The target was the tail assembly-like protein.

Target sequence: MNIEINGTTYELRLGFRFSKALDKVYKMEQDVGGGQKVEIGMGVTLLYSYLSMGNFEAVVNFYTAGLLHHKKRPTEDEIIEAVENIAAEKGITEVAEECIEGLRESGFYRQLLTQIEEAEGTKAKKN

Starting binder sequence: MTPEERKLKLKALPLIYQRLAGEIREGHEAYEREHGKSAAAEARYQKNLRTLRRHFKVLEKQIQ

Predicted structure:
């Protein structure tokens, strides 16, 4: 999966570096009663959910995290501008769906979903 | 992670799930108000809810 920014084509890498970066961006705090609060890093889960809503910031975060392996890479402002231009042509929903498709095709994401195959087919785990 | 942290995180997951599922539903309802109902949009919405549930099962297993 690629993006062109200022005439340069960058390849995305949607692996463990991508996933770790998203865990830092996407944390959810939850009040669980009695004034107790819990924070959970939810990286790819929150990214997917916000992409499914056509969220512009999620598209920017997808590309920003996907480009982290490049030694010389676009700035966040350059990424924002590139996403704005693509969204002006296609609409933000279509751009976000392209990000979801790229995620679904990645080896990392497919491996993640293989882990849940038992959970979905589920027999309740006994001790 | 401590056993107490694990217990609190497992308590939090269903609450976080409900917040996100609610946001996805609200986004789908807003889409329908703007573009009308369609079988394609309904299928996409249901797929996104199933995917959210799958992600939360992974999170739960990882915390346990």
């Amino acid at each position: 999966m690629n993006i062109e920014i200022n005439g340069t084509t960058y390849e995305l890498r949607l692996g463990f570096r991508f996933s770790k970066a998203l865990d830092k961006v996407y944390k959810m705090e939850q009040d669980v009663g009695g004034g107790q609060k819990v924070e959970i890093g939810m990286g790819v889960t929150l990214l997917y959910s916000y992409l499914s809503m056509g969220n512009f910031e999620a598209v920017v975060n997808f590309y920003t995290a996907g480009l982290l392996h490049h030694k010389k890479r676009p700035t966040e402002d350059e990424i924002i501008e590139a996403v704005e231009n693509i969204a002006a042509e296609k609409g933000i929903t279509e751009v976000a769906e392209e990000c979801i498709e790229g995620l679904r095709e990645s080896g990392f994401y497919r491996q993640l979903l293989t882990q849940i195959e038992e959970a979905e087919g589920t027999k309740a785990k006994k001790n | 992670m401590t056993p107490e942290e694990r217990k609190l995180k497992l308590k939090a997951l269903p609450l976080i799930y409900q917040r996100l599922a609610g946001e996805i539903r609200e986004g789908h309802e807003a889409y329908e108000r703007e573009h009308g109902k369609s079988a394609a949009a309904e299928a996409r919405y249901q797929k996104n809810l199933r995917t959210l549930r799958r992600h939360f099962k992974v999170l739960e297993k990882q915390i346990q």

Every structure and binding outcome described here was predicted by computation rather than measured.

## Mutant 1: Positions 19 and 24

The short version for R19→M/I24→L: likely much worse binding. Binder R19, on helix 1, had hydrogen-bonded to target Q30 and the backbone of E29, whereas binder I24 had only grazed target S49, S52 and M53. The mutant could not be placed reliably on the target. Methionine cannot donate arginine's hydrogen bonds, a plausible cause, although the substitutions were not separated. The starting binder remained the parent sequence.

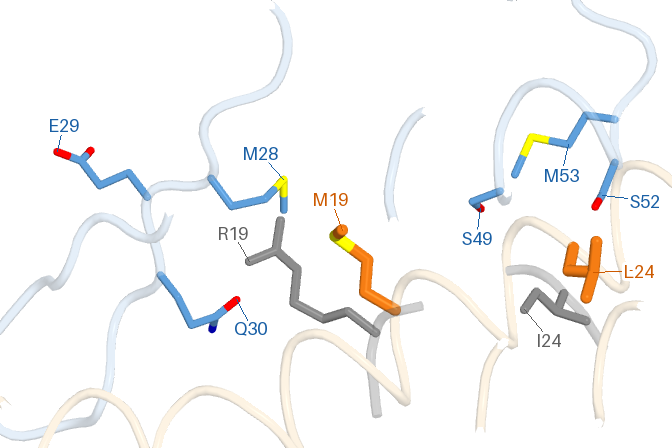
R19→M/I24→L near target M28, E29, Q30, S49, S52 and M53, with old side chains gray, new ones orange and target residues blue. Dashes in these pictures mark polar contacts in a single prediction; some don't hold up in repeat predictions, and the text doesn't count them.

## Mutant 2: Position 54

R54→K, in helix 2 of the binder, left predicted binding about as it was. Arginine had rested against target L113, and lysine lay against target I116 instead. Keeping the positive charge while trading one hydrophobic neighbor for another seemed an even exchange, and the substitution was not adopted here.

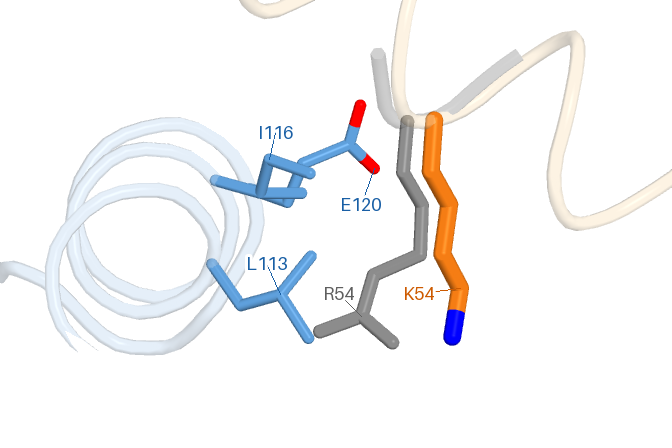
R54→K beside target L113, I116 and E120.

## Mutant 3: Positions 12 and 58

With A12→Y/V58→L, modelled binding deteriorated sharply versus the parent sequence. Binder A12 had sat against target Q30, and binder V58 against target L112 and I116. No dependable complex emerged, and the pair was dropped. A tyrosine ring may have overfilled the space around alanine's methyl group, but the leucine could also have contributed.

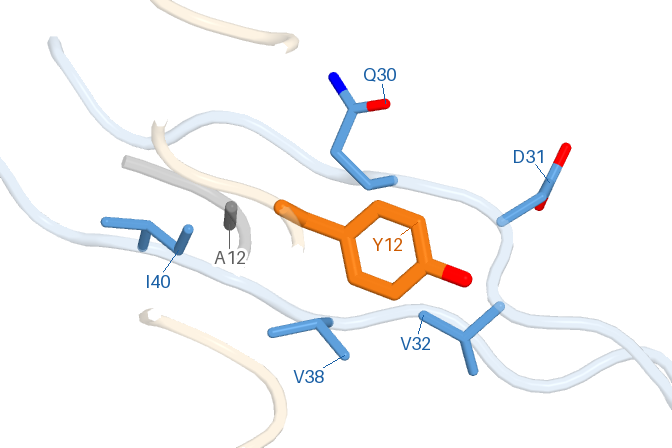
A12→Y among target Q30, D31, V32, V38 and I40.

## Mutant 4: Positions 9 and 57

Taken as a pair, K9→R/K57→E appeared to disfavor binding in the prediction and was discarded. Binder residue 9 kept its contact with target I40 but lost V38. Binder K57 had brushed target I116 and E120, and glutamate now put a negative charge near that same E120. Repulsion may have outweighed gains elsewhere, including a hydrogen bond from binder H55 to target T45, though neither substitution was tested alone.

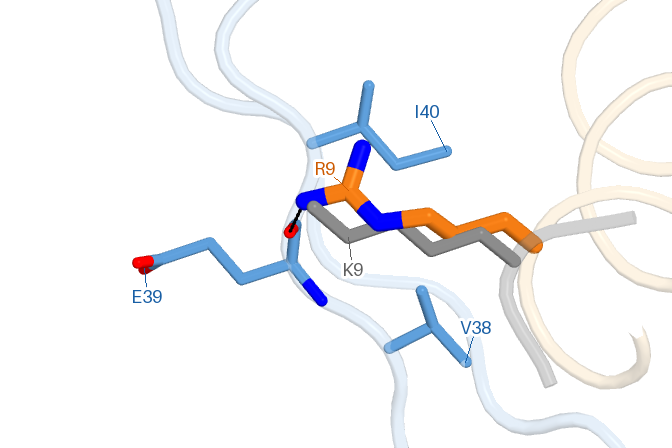
K9→R beside target V38, E39 and I40.

## Mutant 5: Positions 20 and 48

After L20→E/N48→S, the predicted affinity was lower, so the parent sequence stood. Binder L20 had nestled against target M28 and L46, and binder N48 against target S52. The mutant's placement was uncertain. Removing a carboxylate from water to set it among hydrophobic side chains is costly, which made glutamate the likelier cause without clearing serine.

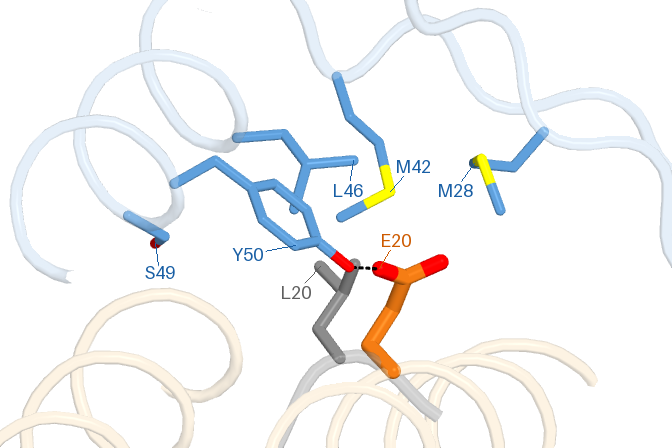
L20→E among target M28, M42, L46, S49 and Y50.

## Mutant 6: Position 20

In short, L20→F likely worsened binding, and it was not kept. No trustworthy arrangement replaced leucine's contacts with target M28 and L46. Since phenylalanine is also hydrophobic, shape probably mattered here too: a broad, rigid ring may not have fitted where a branched chain did.

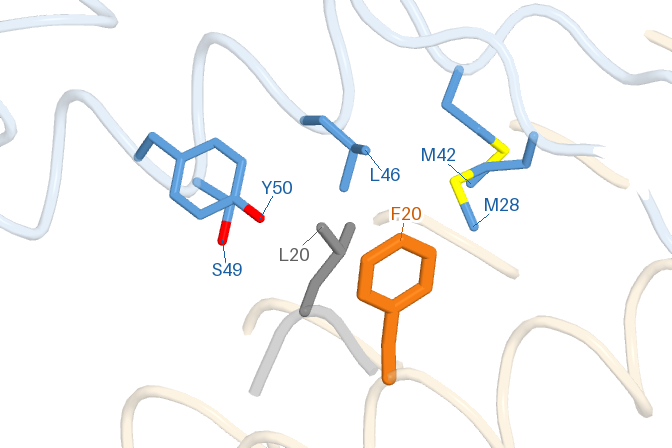
L20→F among target M28, M42, L46, S49 and Y50.

## Mutant 7: Positions 19 and 59

R19→Q/L59→R in the binder weakened computed binding and was rejected. The complex was too uncertain for new contacts to be read. The shorter glutamine may not have reached arginine's partners, target E29 and Q30, while position 59 acquired a long, charged side chain where leucine had leaned on target T45. Either could have accounted for the decline.

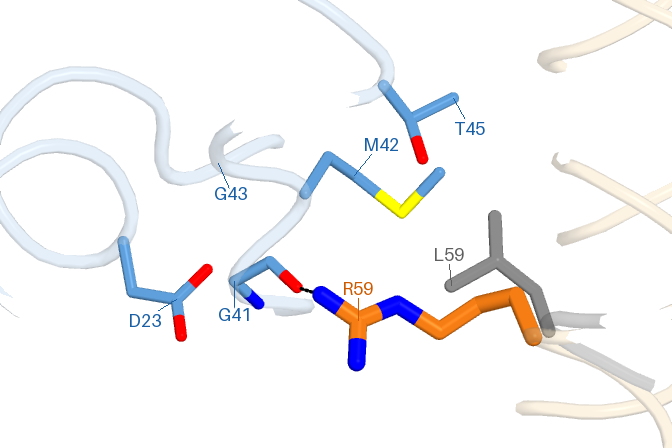
L59→R near target D23, G41, M42, G43 and T45.

## Mutant 8: Position 13

With L13→G, predicted binding fell below that of the parent sequence, which was retained. Binder L13 had touched target I40, and the mutant had no well-defined bound position. Glycine offers no side chain for that contact, and its flexible backbone might also have loosened helix 1.

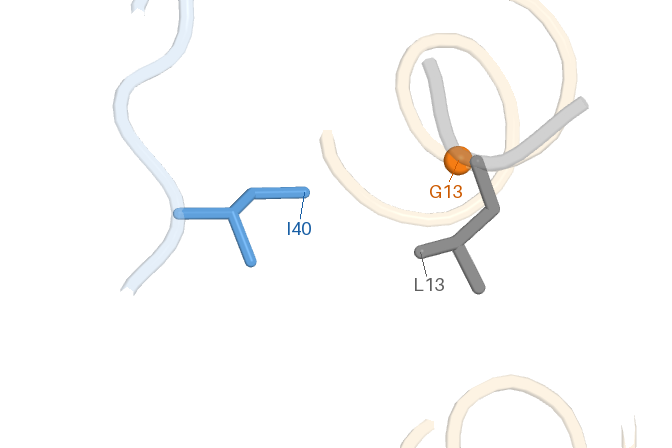
L13→G beside target I40.

## Mutant 9: Positions 55 and 58

Taken together, H55→L/V58→M appeared roughly neutral for modelled binding. Binder H55 had contacted target T45, Y48 and Y109, hydrogen-bonding to the last. Leucine gave up Y109, kept the others and added target S49 and I116. Binder M58 retained valine's neighbors, target L112 and I116, and reached Q115 as well. Gains and losses may have cancelled, and the pair was not carried forward.

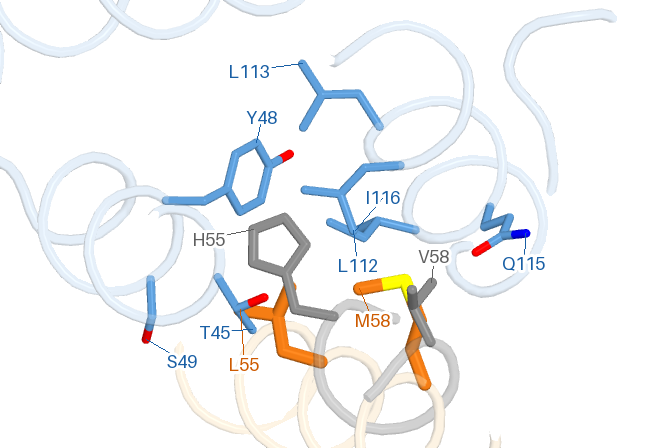
H55→L/V58→M with target T45, Y48, S49, L112, L113, Q115 and I116.

## Mutant 10: Positions 16 and 24

After I16→N/I24→S, the expected affinity was far lower, and both were abandoned. Binder I16 had fitted against target M28, Q30 and M42, while binder I24 had made only glancing contact. No credible complex was obtained. Placing polar asparagine beside the target's methionines was probably the greater cost, but this mutant could not establish that.

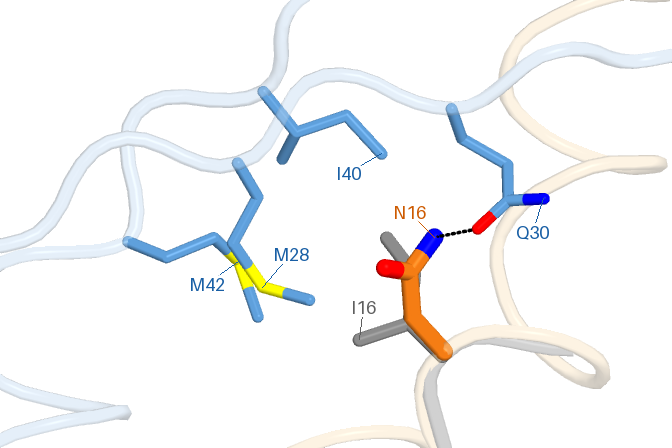
I16→N among target M28, Q30, I40 and M42.

## Mutant 11: Positions 51 and 54

The short version for T51→V/R54→K: likely better binding. Binder V51 lay against target Y48, as threonine had, while binder residue 54 left target L113 and only skimmed I116. Because R54→K alone had been about neutral, the gain probably came from valine, alone or in combination with lysine. Valine preserves threonine's shape but replaces its hydroxyl with a methyl group, plausibly a better partner for an aromatic ring. This mutant became the parent sequence.

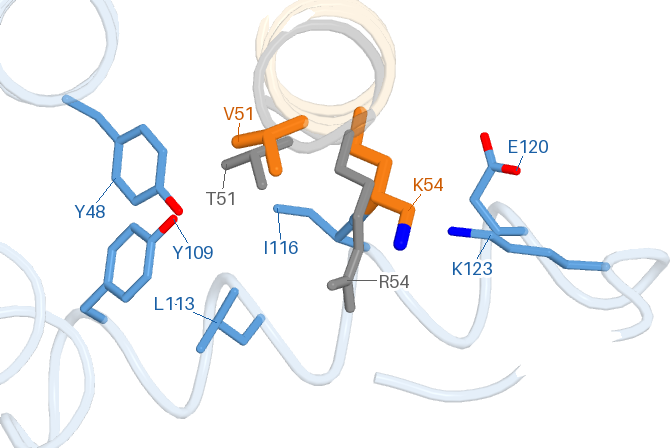
T51→V/R54→K with target Y48, Y109, L113, I116, E120 and K123.

## Mutant 12: Positions 54 and 61

K54→H/K61→Q in the binder weakened predicted binding relative to the new parent sequence and was set aside. Histidine met target A119 and E120 and hydrogen-bonded to the A119 backbone, while binder residue 61 lost its faint contact with A119. Elsewhere, the binder gained contacts with target V38 and M53, but its V51 parted from target Y48 and its H55 from target T45. Helix 2 may have shifted away from its more useful partners.

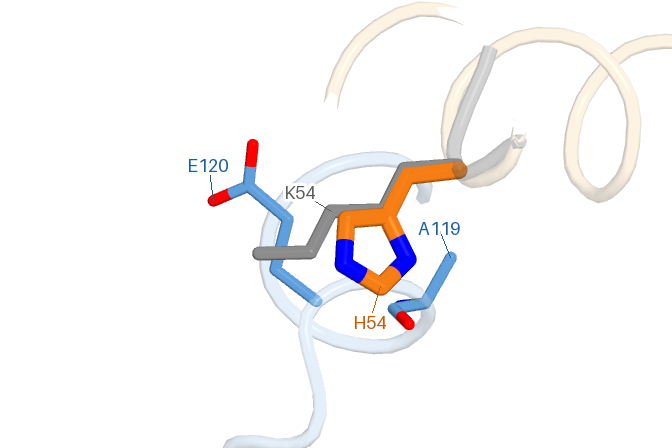
K54→H near target A119 and E120, with the old binder superimposed on the new pose.

## Mutant 13: Positions 8 and 19

With L8→M/R19→A, computed binding deteriorated greatly versus the parent sequence, and neither was kept. Binder L8 had rested on target Q36 and V38, and the mutant could not be positioned with confidence. Alanine could not supply the hydrogen bonds from binder R19 to target E29 and Q30. Every mutant lacking R19 had fared poorly, suggesting that it mattered, although each carried a second substitution.

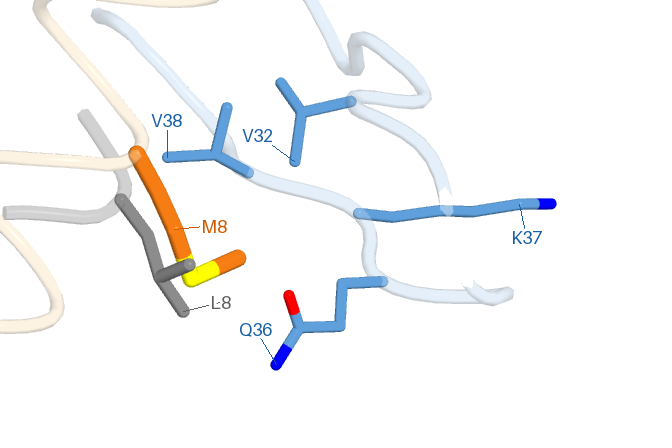
L8→M near target V32, Q36, K37 and V38.

## Mutant 14: Position 9

Taken on its own, K9→F appeared to disfavor modelled binding strongly and was dropped. Binder K9 had lain against target I40, and the mutant gave no reliable complex. A hydrophobic ring might have been expected to suit isoleucine, so the contacts did not explain this result.

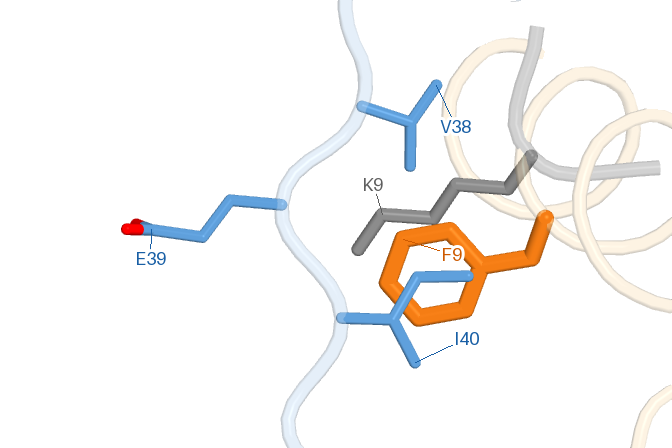
K9→F beside target V38, E39 and I40.

## Mutant 15: Position 55

After H55→V, the predicted affinity was much higher, and the substitution joined the parent sequence. Valine kept the contact with target T45 and added S49 and I116, giving up Y48 and the hydrogen bond to Y109. Binder K47 no longer sat near the like charge of target R104 and instead hydrogen-bonded to the backbone of target S52. Binder A12 also gained target V38, and binder N48 gained target M53.

A compact hydrophobic residue may have let helix 2 seat better. Leucine had reached similar partners in mutant 9 without a net gain, hinting that size mattered, although that binder also differed at other positions.

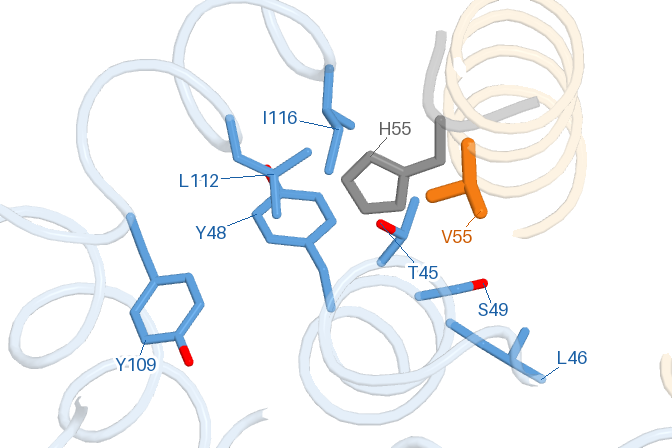
H55→V among target T45, L46, Y48, S49, Y109, L112 and I116.

## Mutant 16: Position 13

In brief, L13→W likely made binding much worse, and it was rejected. In this parent sequence, binder L13 had only lightly touched target I40 and M42. Tryptophan pressed against both, but binder V58 lost target T45, binder L59 lost target M42, and binder Q62 lost its hydrogen bond to T45. The bulky ring seemed to win local contact by prying away the end of helix 2.

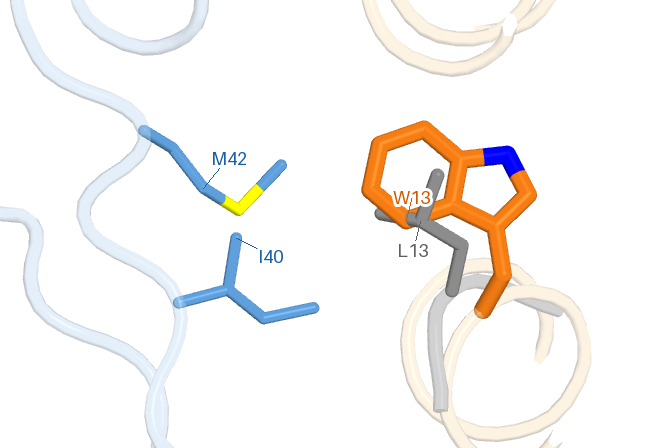
L13→W beside target I40 and M42.

## The resulting binder

The best design was mutant 15, which carried T51→V/R54→K/H55→V. It was predicted to bind far better than the starting binder, with a confidently modelled interface.

Final binder sequence: MTPEERKLKLKALPLIYQRLAGEIREGHEAYEREHGKSAAAEARYQKNLRVLRKVFKVLEKQIQ

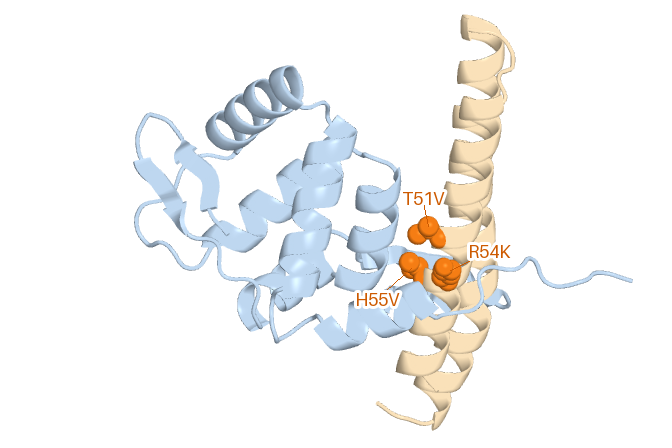
The whole final complex, with the target pale blue, the binder pale orange and the side chains of T51→V/R54→K/H55→V as orange spheres.

## What the predictions favored

On binder helix 1, the predictions favored aliphatic side chains of moderate size: I16 against target M28, Q30, I40 and M42, L20 against target M28 and L46, and leucine rather than glycine or tryptophan at 13. Lysine was preferred to phenylalanine at 9. Paired substitutions also suggested keeping binder A12 small and retaining binder R19 to hydrogen-bond with target E29 and Q30. The case for binder I16 likewise rested on a pair.

On binder helix 2, they favored compact hydrophobic residues: V51 on target Y48, and V55 among target T45, S49 and I116. Binder V58, L59 and Q62 completed the contacts around target T45, and position 54 accepted lysine or arginine. The changes to avoid were added aromatic bulk on the contact face of helix 1 and, more tentatively, polar or charged residues at binder positions 16, 20 and 59, or a negative charge facing target E120.